The target is a pyridoxamine 5'-phosphate oxidase N-terminal domain-containing protein from Gammaproteobacteria.

Target sequence: MIKITGEQDEYLRNHKWAALATGRKDGSPQLSQIAYAWNGNDFAISVKSYTAKWRNALRQPKVALLIHEDRRQLVIYGTVRCIDSDPARAELTRRVHEAFFDDLKIEINDEFVSLLERDKRTIFLITPYKVLDEGFKVVQE

Starting binder sequence: MTKKEIKKLAKKYAKKFKKYTKREDVDDSADLTSEEQEKVVEQAKEVPEIEDEDFKGVLKELLKISIVAAYILYVAREVLKAEKQ

Co-folded model of the target and the binder:
């Protein structure tokens, strides 16, 4: 477990989007913009199972996230755990939605779960192992 | 807005944004081109006038139909509110 500073944690909690980098089979990068939920320990991201990012992370789970605003950025290197079964999938999808849609509370019911199945929705749960920042103030201890 | 009006509006935007729901290589809800974003914003011009509580209702109903459409509509509303400054 790596340590996240208070300023890094605040930055992650106050942003909604990241660029996600996954590795293709031939080693070339794949990028996509994604909405995430950060809880202080890991990132949850809703992913469709027929996408390149899903296939890439199943094969090779080391990924990177970039969260950039103006002159500040965080680069997160992490390991993906792919989750495609309930109840964890439904609970984590709700976490992503509630992080994105301010002050919205989502009920998990049969209709919600049915939509996840129809949409082929899955979850990336990403545990950071390295964080690099730029443009942050140096924290003095 | 009434519950019936909220559901009708959610169905309207689910239909309007349906074409963005199955894109394989640009797969998440927010991966619109600049042209697509302009079209979506134009289609949602009335949405900033909806009160916050009613809009939350629309999002809840829309999330039962199309996750992608809910994210698109939320972003379009935020863009339109920022343009009014």
């Amino acid at each position: 477990m790596i340590k996240i500073t208070g300023e890094q944690d605040e930055y992650l909690r106050n942003h909604k989007w990241a660029a996600l980098a996954t590795g293709r089979k031939d080693g070339s990068p794949q990028l996509s913009q994604i909405a995430y939920a950060w809880n202080g320990n890991d990132f949850a991201i809703s992913v469709k199972s027929y996408t390149a990012k899903w296939r890439n992370a199943l094969r090779q789970p080391k990924v990177a996230l970039l969260i950039h605003e103006d002159r500040r950025q965080l680069v997160i290197y992490g390991t993906v755990r792919c989750i495609d079964s309930d109840p964890a999938r439904a609970e984590l999808t709700r976490r992503v939605h509630e992080a994105f849609f301010d002050d919205l509370k989502i009920e998990i019911n049969d209709e919600f779960v049915s939509l996840l199945e129809r949409d082929k929705r899955t979850i990336f749960l990403i545990t950071p192992y390295k964080v690099l920042d730029e443009g942050f103030k140096v924290v003095q201890e | 807005m009434t519950k019936k009006e909220i559901k009708k509006l959610a169905k309207k935007y689910a239909k309007k944004f349906k074409k963005y729901t199955k894109r394989e290589d640009v797969d998440d809800s927010a991966d619109l081109t600049s042209e697509e974003q302009e079209k979506v914003v134009e289609q949602a011009k009335e949405v900033p006038e909806i009160e916050d509580e009613d809009f939350k209702g629309v999002l809840k109903e829309l999330l039962k139909i199309s996750i992608v459409a809910a994210y698109i509509l939320y972003v379009a509303r935020e863009v339109l509110k920022a343009e009014k400054q």

All structures and binding effects here are computational predictions, not experimental measurements.

The starting binder is the first reference. Its Tyr71 hydrogen-bonds to the target's His97 and packs against His97, Phe100 and Phe101. True or false: changing Tyr71 to Met weakens binding.

Prediction: True, it becomes much weaker. Methionine keeps both phenylalanines but loses His97, and the binder shifts, giving up contacts with target Tyr50 and Lys53. A flexible, nonpolar chain probably cannot replace a ring that both packs and hydrogen-bonds.

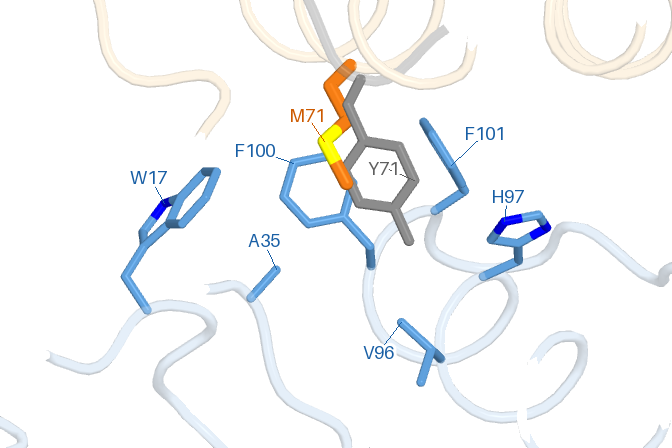
Tyr71 to Met near target His97, Phe100 and Phe101, with the old side chain gray, the new one orange and target residues blue. Here and below, any dashes link polar atoms that lie close in one sampled model; the discussion ignores those that don't recur across predictions.

The binder's loop residue Asp27 forms a salt bridge with target Lys53. Would changing Asp27 to Glu make binding weaker than the reference's, or stronger?

Prediction: Probably neither; roughly equal. Glutamate keeps the bridge and adds contacts with target Val47, Lys48, Thr51 and Arg121, yet these bring no clear gain. The shared negative charge may matter more than length. Aspartate stays.

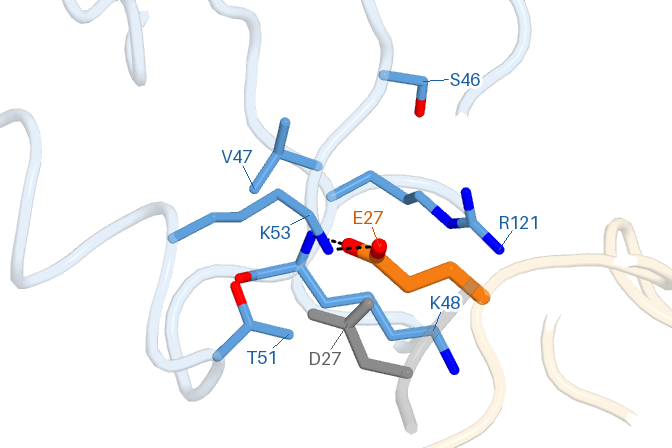
Asp27 to Glu near target Lys48, Lys53 and Arg121, with the old binder laid onto the new pose.

Besides Asp27's bridge to target Lys53, binder Leu59 and Lys60 in helix 3 touch target Phe101 and Leu104, respectively. Does a design with Asp27 to Arg, Leu59 to Ala and Lys60 to Glu hold on more tightly?

Prediction: Seemingly not; its grip loosens greatly. No reliable bound arrangement emerges. Arginine could repel Lys53 and alanine offers less nonpolar surface, but the three effects cannot be separated.

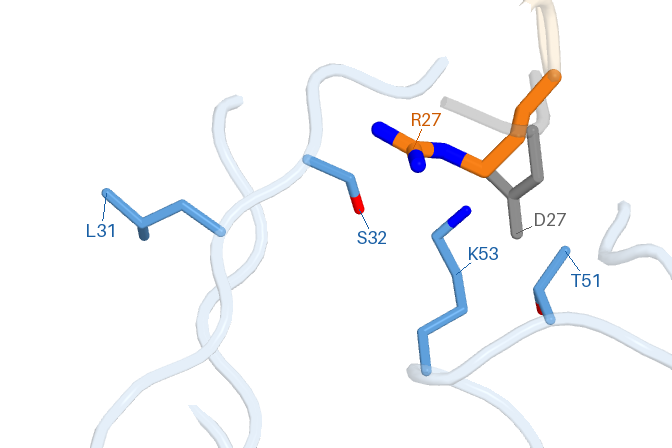
Asp27 to Arg near target Thr51 and Lys53.

Binder Ser29 grazes target Trp17, Lys56 lies against target Asp103 and Leu104, and Ile65's backbone hydrogen-bonds to target Arg118. Is a design with Ser29 to Pro, Lys56 to Thr and Ile65 to Val going to bind worse?

Prediction: Yes, worse. Proline and valine keep their predecessors' contacts, but threonine misses Asp103, and binder Ala30 leaves Trp17. Losing a long, positive side chain beside an acidic residue may contribute.

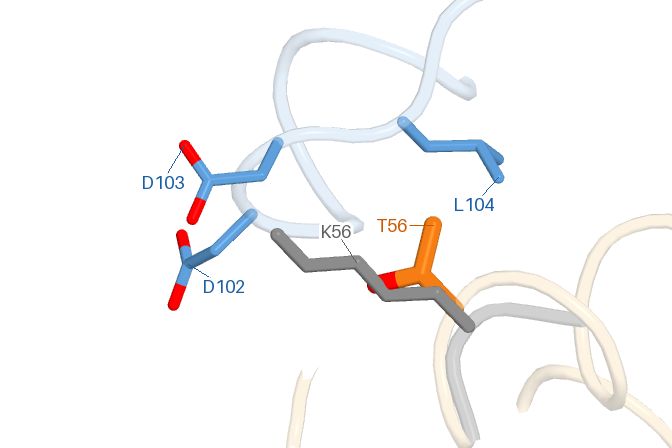
Lys56 to Thr near target Asp103 and Leu104.

In helix 3, binder Lys60 touches target Leu104, Leu63 nestles against target His97, Phe101 and Ile106, and Lys64 meets target Glu111. True or false: combining Lys60 to Arg, Leu63 to Ile and Lys64 to Glu weakens binding.

Prediction: True, it becomes far weaker. Arginine adds a hydrogen bond to the backbone of target Lys105, but isoleucine retains only Phe101 and glutamate leaves Glu111. Poorer nonpolar fit and charge repulsion are both plausible causes.

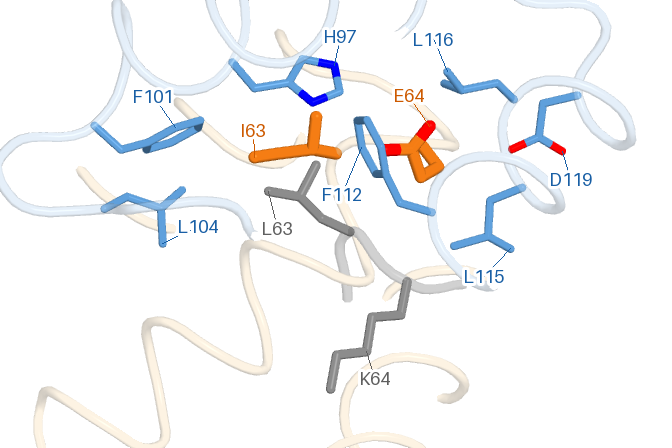
Leu63 to Ile and Lys64 to Glu near target His97, Phe101 and Leu115.

Binder Ala30 rests on target Trp17, Lys56 on Asp103 and Leu104, and Ile65's backbone bonds to Arg118. Would a design with Ala30 to Phe, Lys56 to Pro and Ile65 to Leu bind more weakly than the reference, or more strongly?

Prediction: Much more weakly, most likely. Phenylalanine still meets Trp17, but the other two make only glancing contact. The binder shifts, and its Tyr71 loses the bond to target His97. Extra bulk in the loop or proline in helix 3 could be responsible.

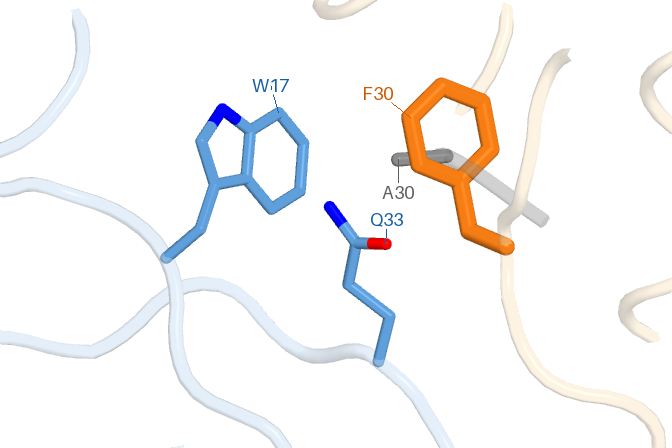
Ala30 to Phe near target Trp17 and Gln33.

Binder Asp28 brushes target Gln33 and Ala35, Ala30 touches Trp17, and Tyr71 engages His97, Phe100 and Phe101. Does a design with Asp28 to Asn, Ala30 to Gly and Tyr71 to Thr hold on more tightly?

Prediction: Seemingly not; its grip loosens sharply. Asparagine reaches Trp17, glycine hardly does, and threonine keeps only Phe100. Given the methionine result, losing Tyr71 is the leading suspect, though it is not isolated here.

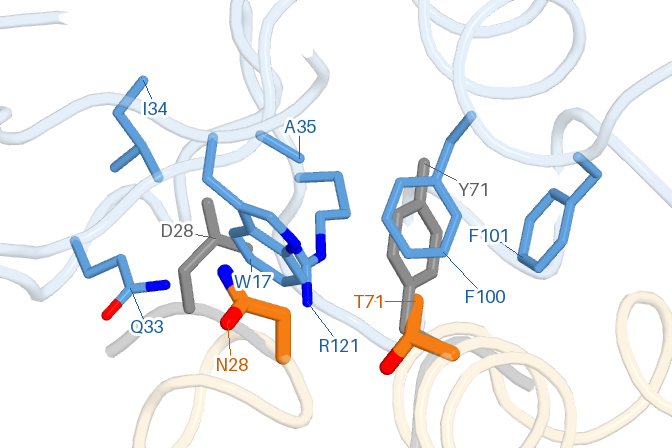
Tyr71 to Thr and Asp28 to Asn near target Trp17, Gln33, Phe100 and Phe101.

Binder Lys56 contacts target Asp103 and Leu104. In helix 4, Ile67 packs against target His97, Leu115 and Arg121, while Val68 skims Lys48 and Arg121. Is a design with Lys56 to Pro, Ile67 to Val and Val68 to Ile going to bind worse?

Prediction: Yes, worse. Proline scarcely reaches Leu104, the shorter valine loses Leu115, and isoleucine gains nothing. The Asp27 salt bridge and Tyr71 hydrogen bond also disappear, suggesting that these changes disturb the wider fit.

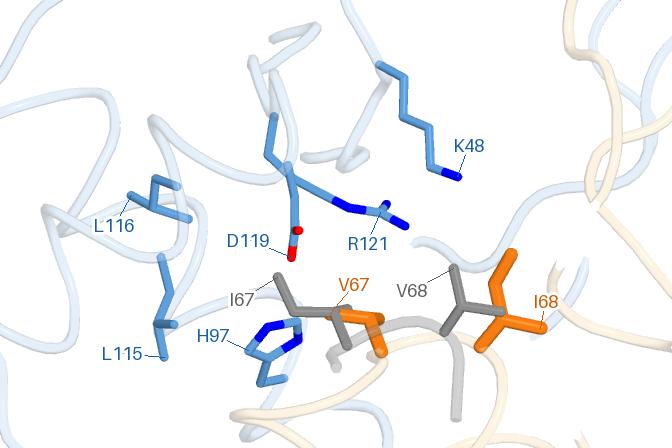
Ile67 to Val and Val68 to Ile near target His97, Leu115 and Arg121.

Binder Leu59, Tyr71 and Tyr74 all touch target Phe101. Both tyrosines also meet Phe100, with Tyr71 hydrogen-bonding to His97 and Tyr74 to Lys16 and Asp102. True or false: combining Leu59 to Ile, Tyr71 to Val and Tyr74 to Phe weakens binding.

Prediction: True, it becomes much weaker, with no dependable docked structure. Removing one ring and both hydroxyl groups probably costs more than reshaping the leucine.

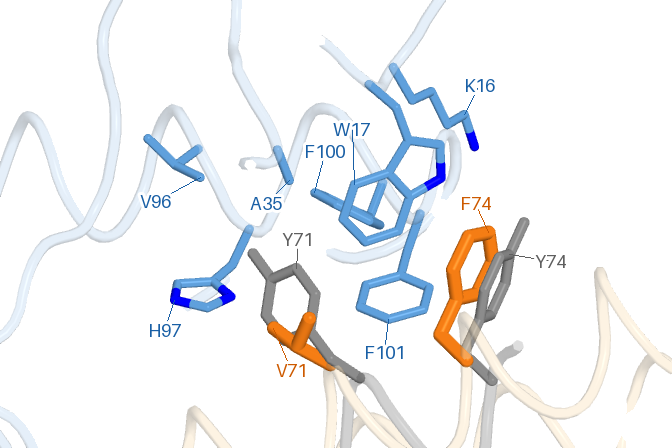
Tyr71 to Val and Tyr74 to Phe near target Lys16, His97, Phe100 and Phe101.

The binder's Asp28 sits in the loop, in faint contact with target Gln33 and Ala35. Would changing Asp28 to Asn alone make binding weaker than the reference's, or stronger?

Prediction: Stronger, most likely. Asparagine hydrogen-bonds to Gln33's backbone, while neighboring Asp27 gains a bond to target Lys48's backbone and a salt bridge with Arg121. An amide can donate a hydrogen bond where a carboxylate cannot, which may settle the loop. This design becomes the reference.

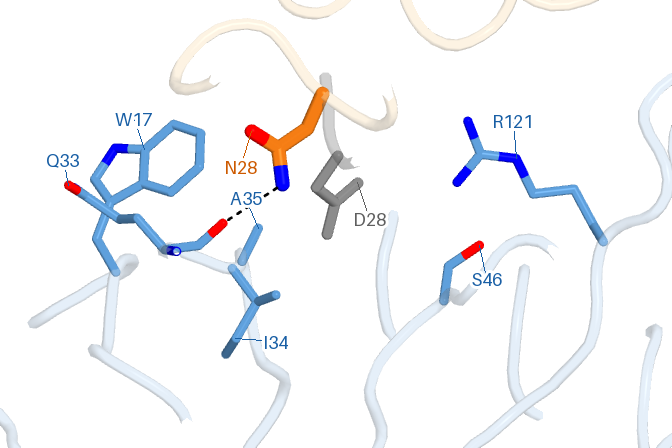
Asp28 to Asn near target Trp17, Gln33, Ala35 and Arg121.

Binder Lys56 touches target Asp103 and Leu104, Val68 grazes Lys48 and Arg121, and Tyr74 packs against Phe100 and Phe101 while hydrogen-bonding to Asp102. Does a design with Lys56 to Arg, Val68 to Ile and Tyr74 to Phe hold on more tightly?

Prediction: Seemingly not; its grip loosens. Arginine keeps only Leu104, isoleucine remains peripheral, and phenylalanine packs but cannot bond to Asp102. The binder's loop also loses its links to Gln33's backbone and Arg121's charge. The missing hydroxyl is one possible cause.

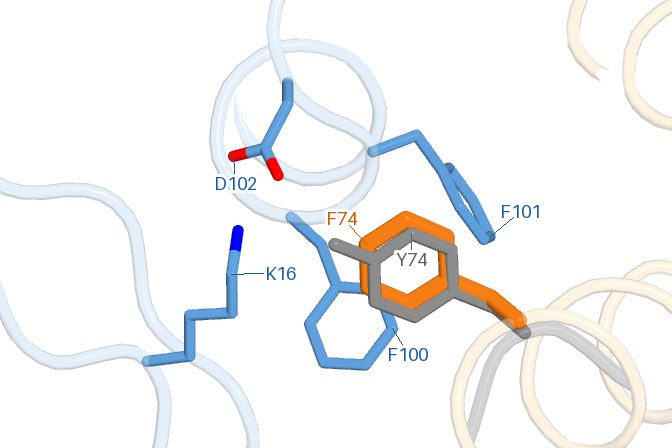
Tyr74 to Phe near target Phe100, Phe101 and Asp102.

Binder Leu63 and Tyr71 both meet target His97 and Phe101, while Tyr74 contacts Phe100, Phe101 and Asp102. Is a design with Leu63 to Asp, Tyr71 to His and Tyr74 to Pro going to bind worse?

Prediction: Yes, far worse, and its placement is uncertain. A charge against this largely nonpolar patch, a smaller ring and a proline within helix 4 could each do harm.

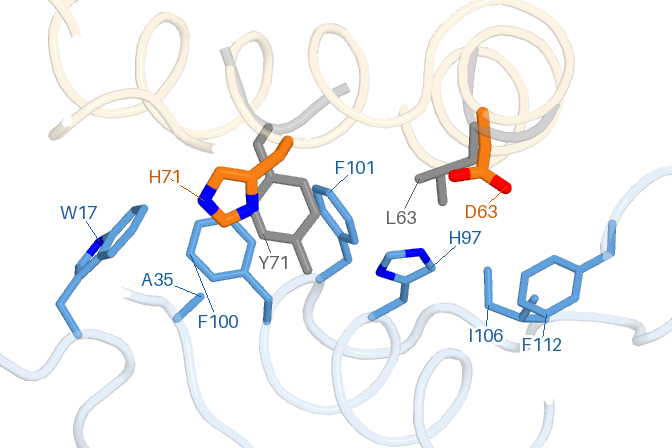
Tyr71 to His and Leu63 to Asp, laid onto the reference pose near target His97, Phe100 and Phe101.

Binder Ser29 brushes target Trp17, Ser34 in helix 2 has no lasting target contact, and Lys56 touches Asp103 and Leu104. True or false: combining Ser29 to Ala, Ser34 to Ala and Lys56 to Arg weakens binding.

Prediction: False; binding barely shifts. The alanines remain marginal and arginine keeps both contacts. A long, positive residue seems adequate at 56, which points to the other two changes in the earlier Arg56 design. The reference stands.

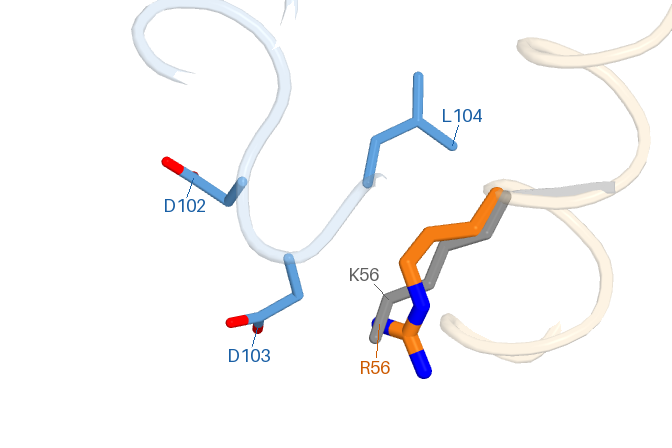
Lys56 to Arg near target Asp103 and Leu104.

The binder's Ala30 now fits against target Trp17 and Gln33. Would changing Ala30 to Val make binding weaker than the reference's, or stronger?

Prediction: Weaker, most likely. Valine keeps only Trp17, binder Asn28 loses its bond to Gln33, and Asp27 loses its bridge to target Arg121. The branched side chain probably nudges the loop out of position.

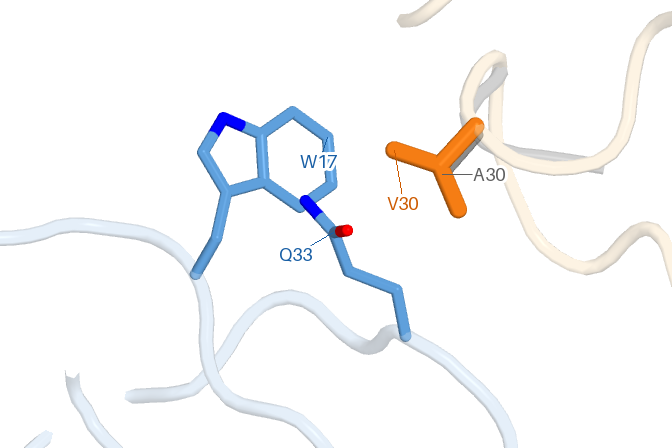
Ala30 to Val near target Trp17 and Gln33.

Binder Leu59 touches target Phe101, Lys64 meets Glu111, and Val75 in helix 4 rests on Phe100. Does a design with Leu59 to Lys, Lys64 to Ala and Val75 to Thr hold on more tightly?

Prediction: Seemingly not; its grip loosens greatly, and no convincing complex forms. Putting charged or polar groups against the two phenylalanines may be costly, as may removing the lysine beside Glu111.

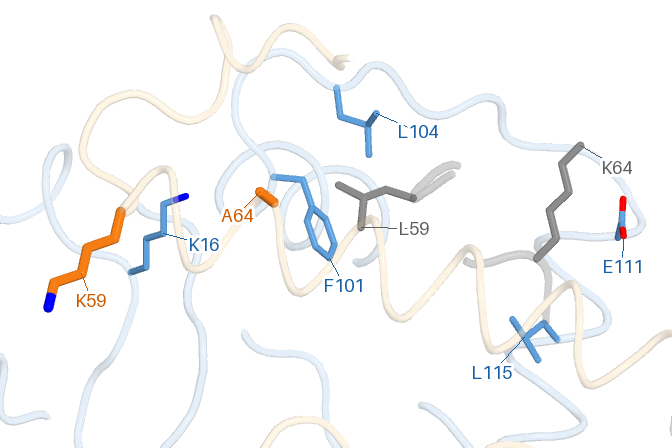
Lys64 to Ala and Leu59 to Lys, laid onto the reference pose near target Phe101 and Glu111.

In the binder's loop, Glu24 lies against target Tyr50 and Asp25 has no consistent partner, while Leu59 in helix 3 touches target Phe101. Is a design with Glu24 to Pro, Asp25 to Glu and Leu59 to Ile going to bind worse?

Prediction: No, better. Proline and isoleucine keep those partners, glutamate remains free, and binder Lys60 gains a hydrogen bond to target Lys105's backbone. Proline may stiffen the loop against Tyr50's ring, but no single change can be credited. All three enter the reference.

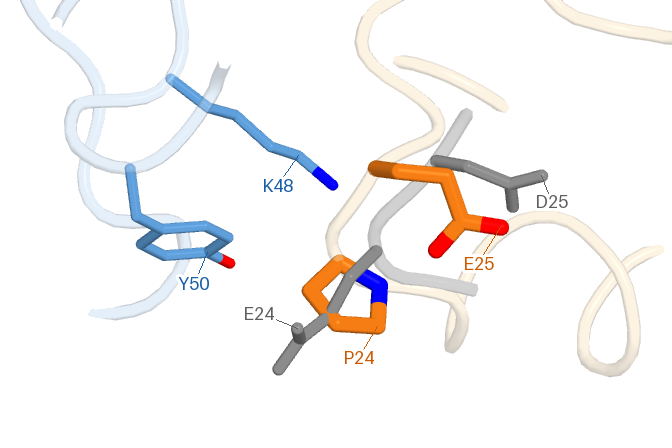
Glu24 to Pro and Asp25 to Glu near target Lys48 and Tyr50.

Binder Tyr13 and Lys19 in helix 1, and Glu51 in a loop, have no persistent target contacts. True or false: combining Tyr13 to Lys, Lys19 to Pro and Glu51 to Ser weakens binding.

Prediction: True, it becomes much weaker. The replacements also stay clear of the target, yet the binder shifts and loses contacts with target Tyr50 and Lys48. Direct contacts cannot explain this; the binder's fold may be disturbed, perhaps by proline in its helix.

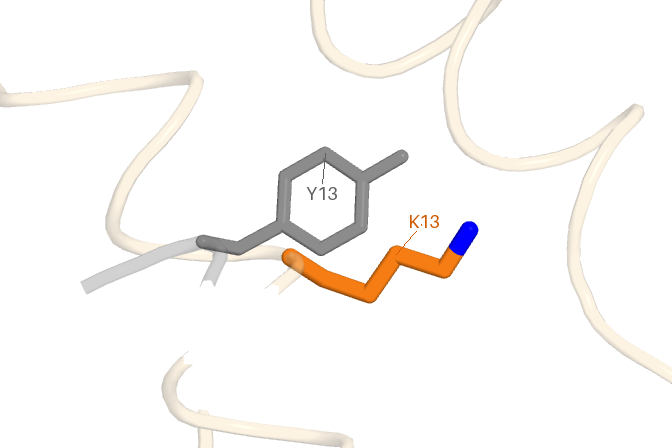
Tyr13 to Lys, with no target residue close enough to draw.

In the current reference, binder Ile65 in helix 3 only skims target Leu115 and Arg118. Would changing Ile65 to Val make binding weaker, or stronger?

Prediction: Probably neither; roughly equal. Valine still brushes Leu115, so the extra carbon seems to contribute little at this edge. Isoleucine stays.

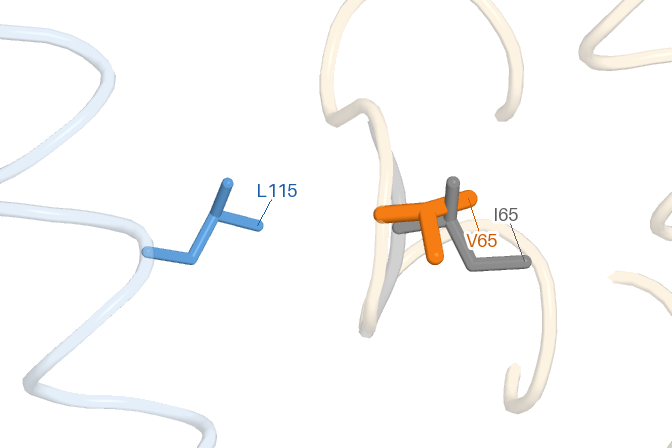
Ile65 to Val near target Leu115.

Binder Asp27 now forms salt bridges with target Lys53 and Arg121, bonds to Lys48's backbone and touches Val47. Does changing Asp27 to Leu give a tighter hold?

Prediction: Seemingly not; the grip loosens. Leucine merely packs against Lys48. Both bridges vanish, along with hydrogen bonds from binder Val26 and Asn28. Since glutamate was tolerated, this positive pocket appears to need an acidic partner. The change is dropped.

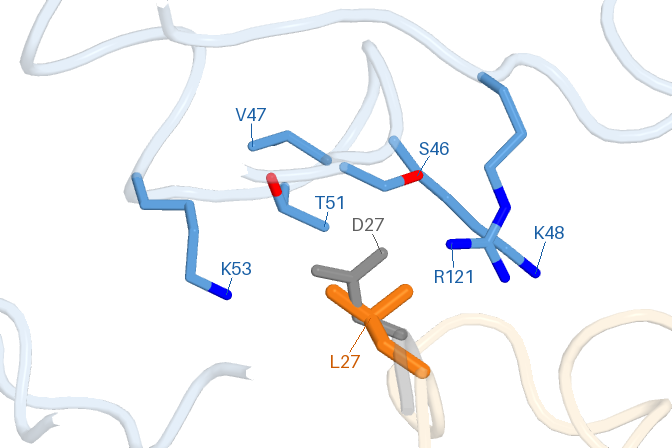
Asp27 to Leu near target Lys48, Lys53 and Arg121.

The best design carries Glu24 to Pro, Asp25 to Glu, Asp28 to Asn and Leu59 to Ile. It is predicted to bind far better than the starting binder, with a confidently modelled interface.

Final binder sequence: MTKKEIKKLAKKYAKKFKKYTKRPEVDNSADLTSEEQEKVVEQAKEVPEIEDEDFKGVIKELLKISIVAAYILYVAREVLKAEKQ

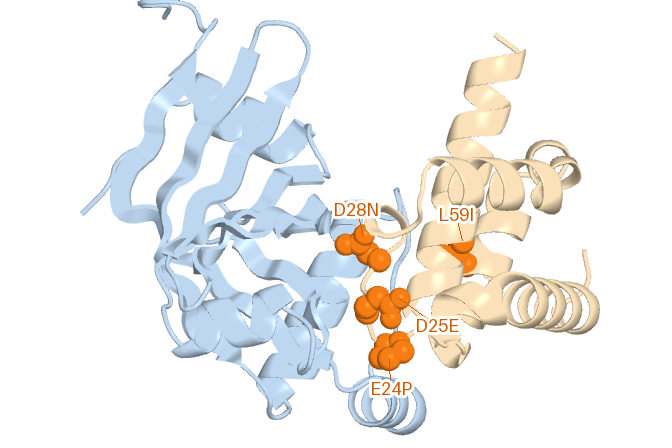
The final complex, with the target pale blue, the binder pale orange and side chains that differ from the start as orange spheres.

The predictions favor a binder that covers two regions. Against the target's His97, Phe100 and Phe101, they favor Tyr71, with its ring and hydroxyl, surrounded by nonpolar residues at 59, 63, 67 and 75. Tyr74 adds bonding to target Asp102, and positive side chains at 56, 60 and 64 line the edge. Apart from Tyr71, the support for these comes from combined changes.

In the binder's loop, they favor an acid at 27 for target Lys53 and Arg121, asparagine at 28 for Gln33's backbone, and a small alanine at 30 beside Trp17, with proline at 24 fitting against Tyr50. They argue against removing the charge at 27, enlarging 30, replacing Tyr71, putting charges against the phenylalanines, or placing proline within helices, even away from the interface.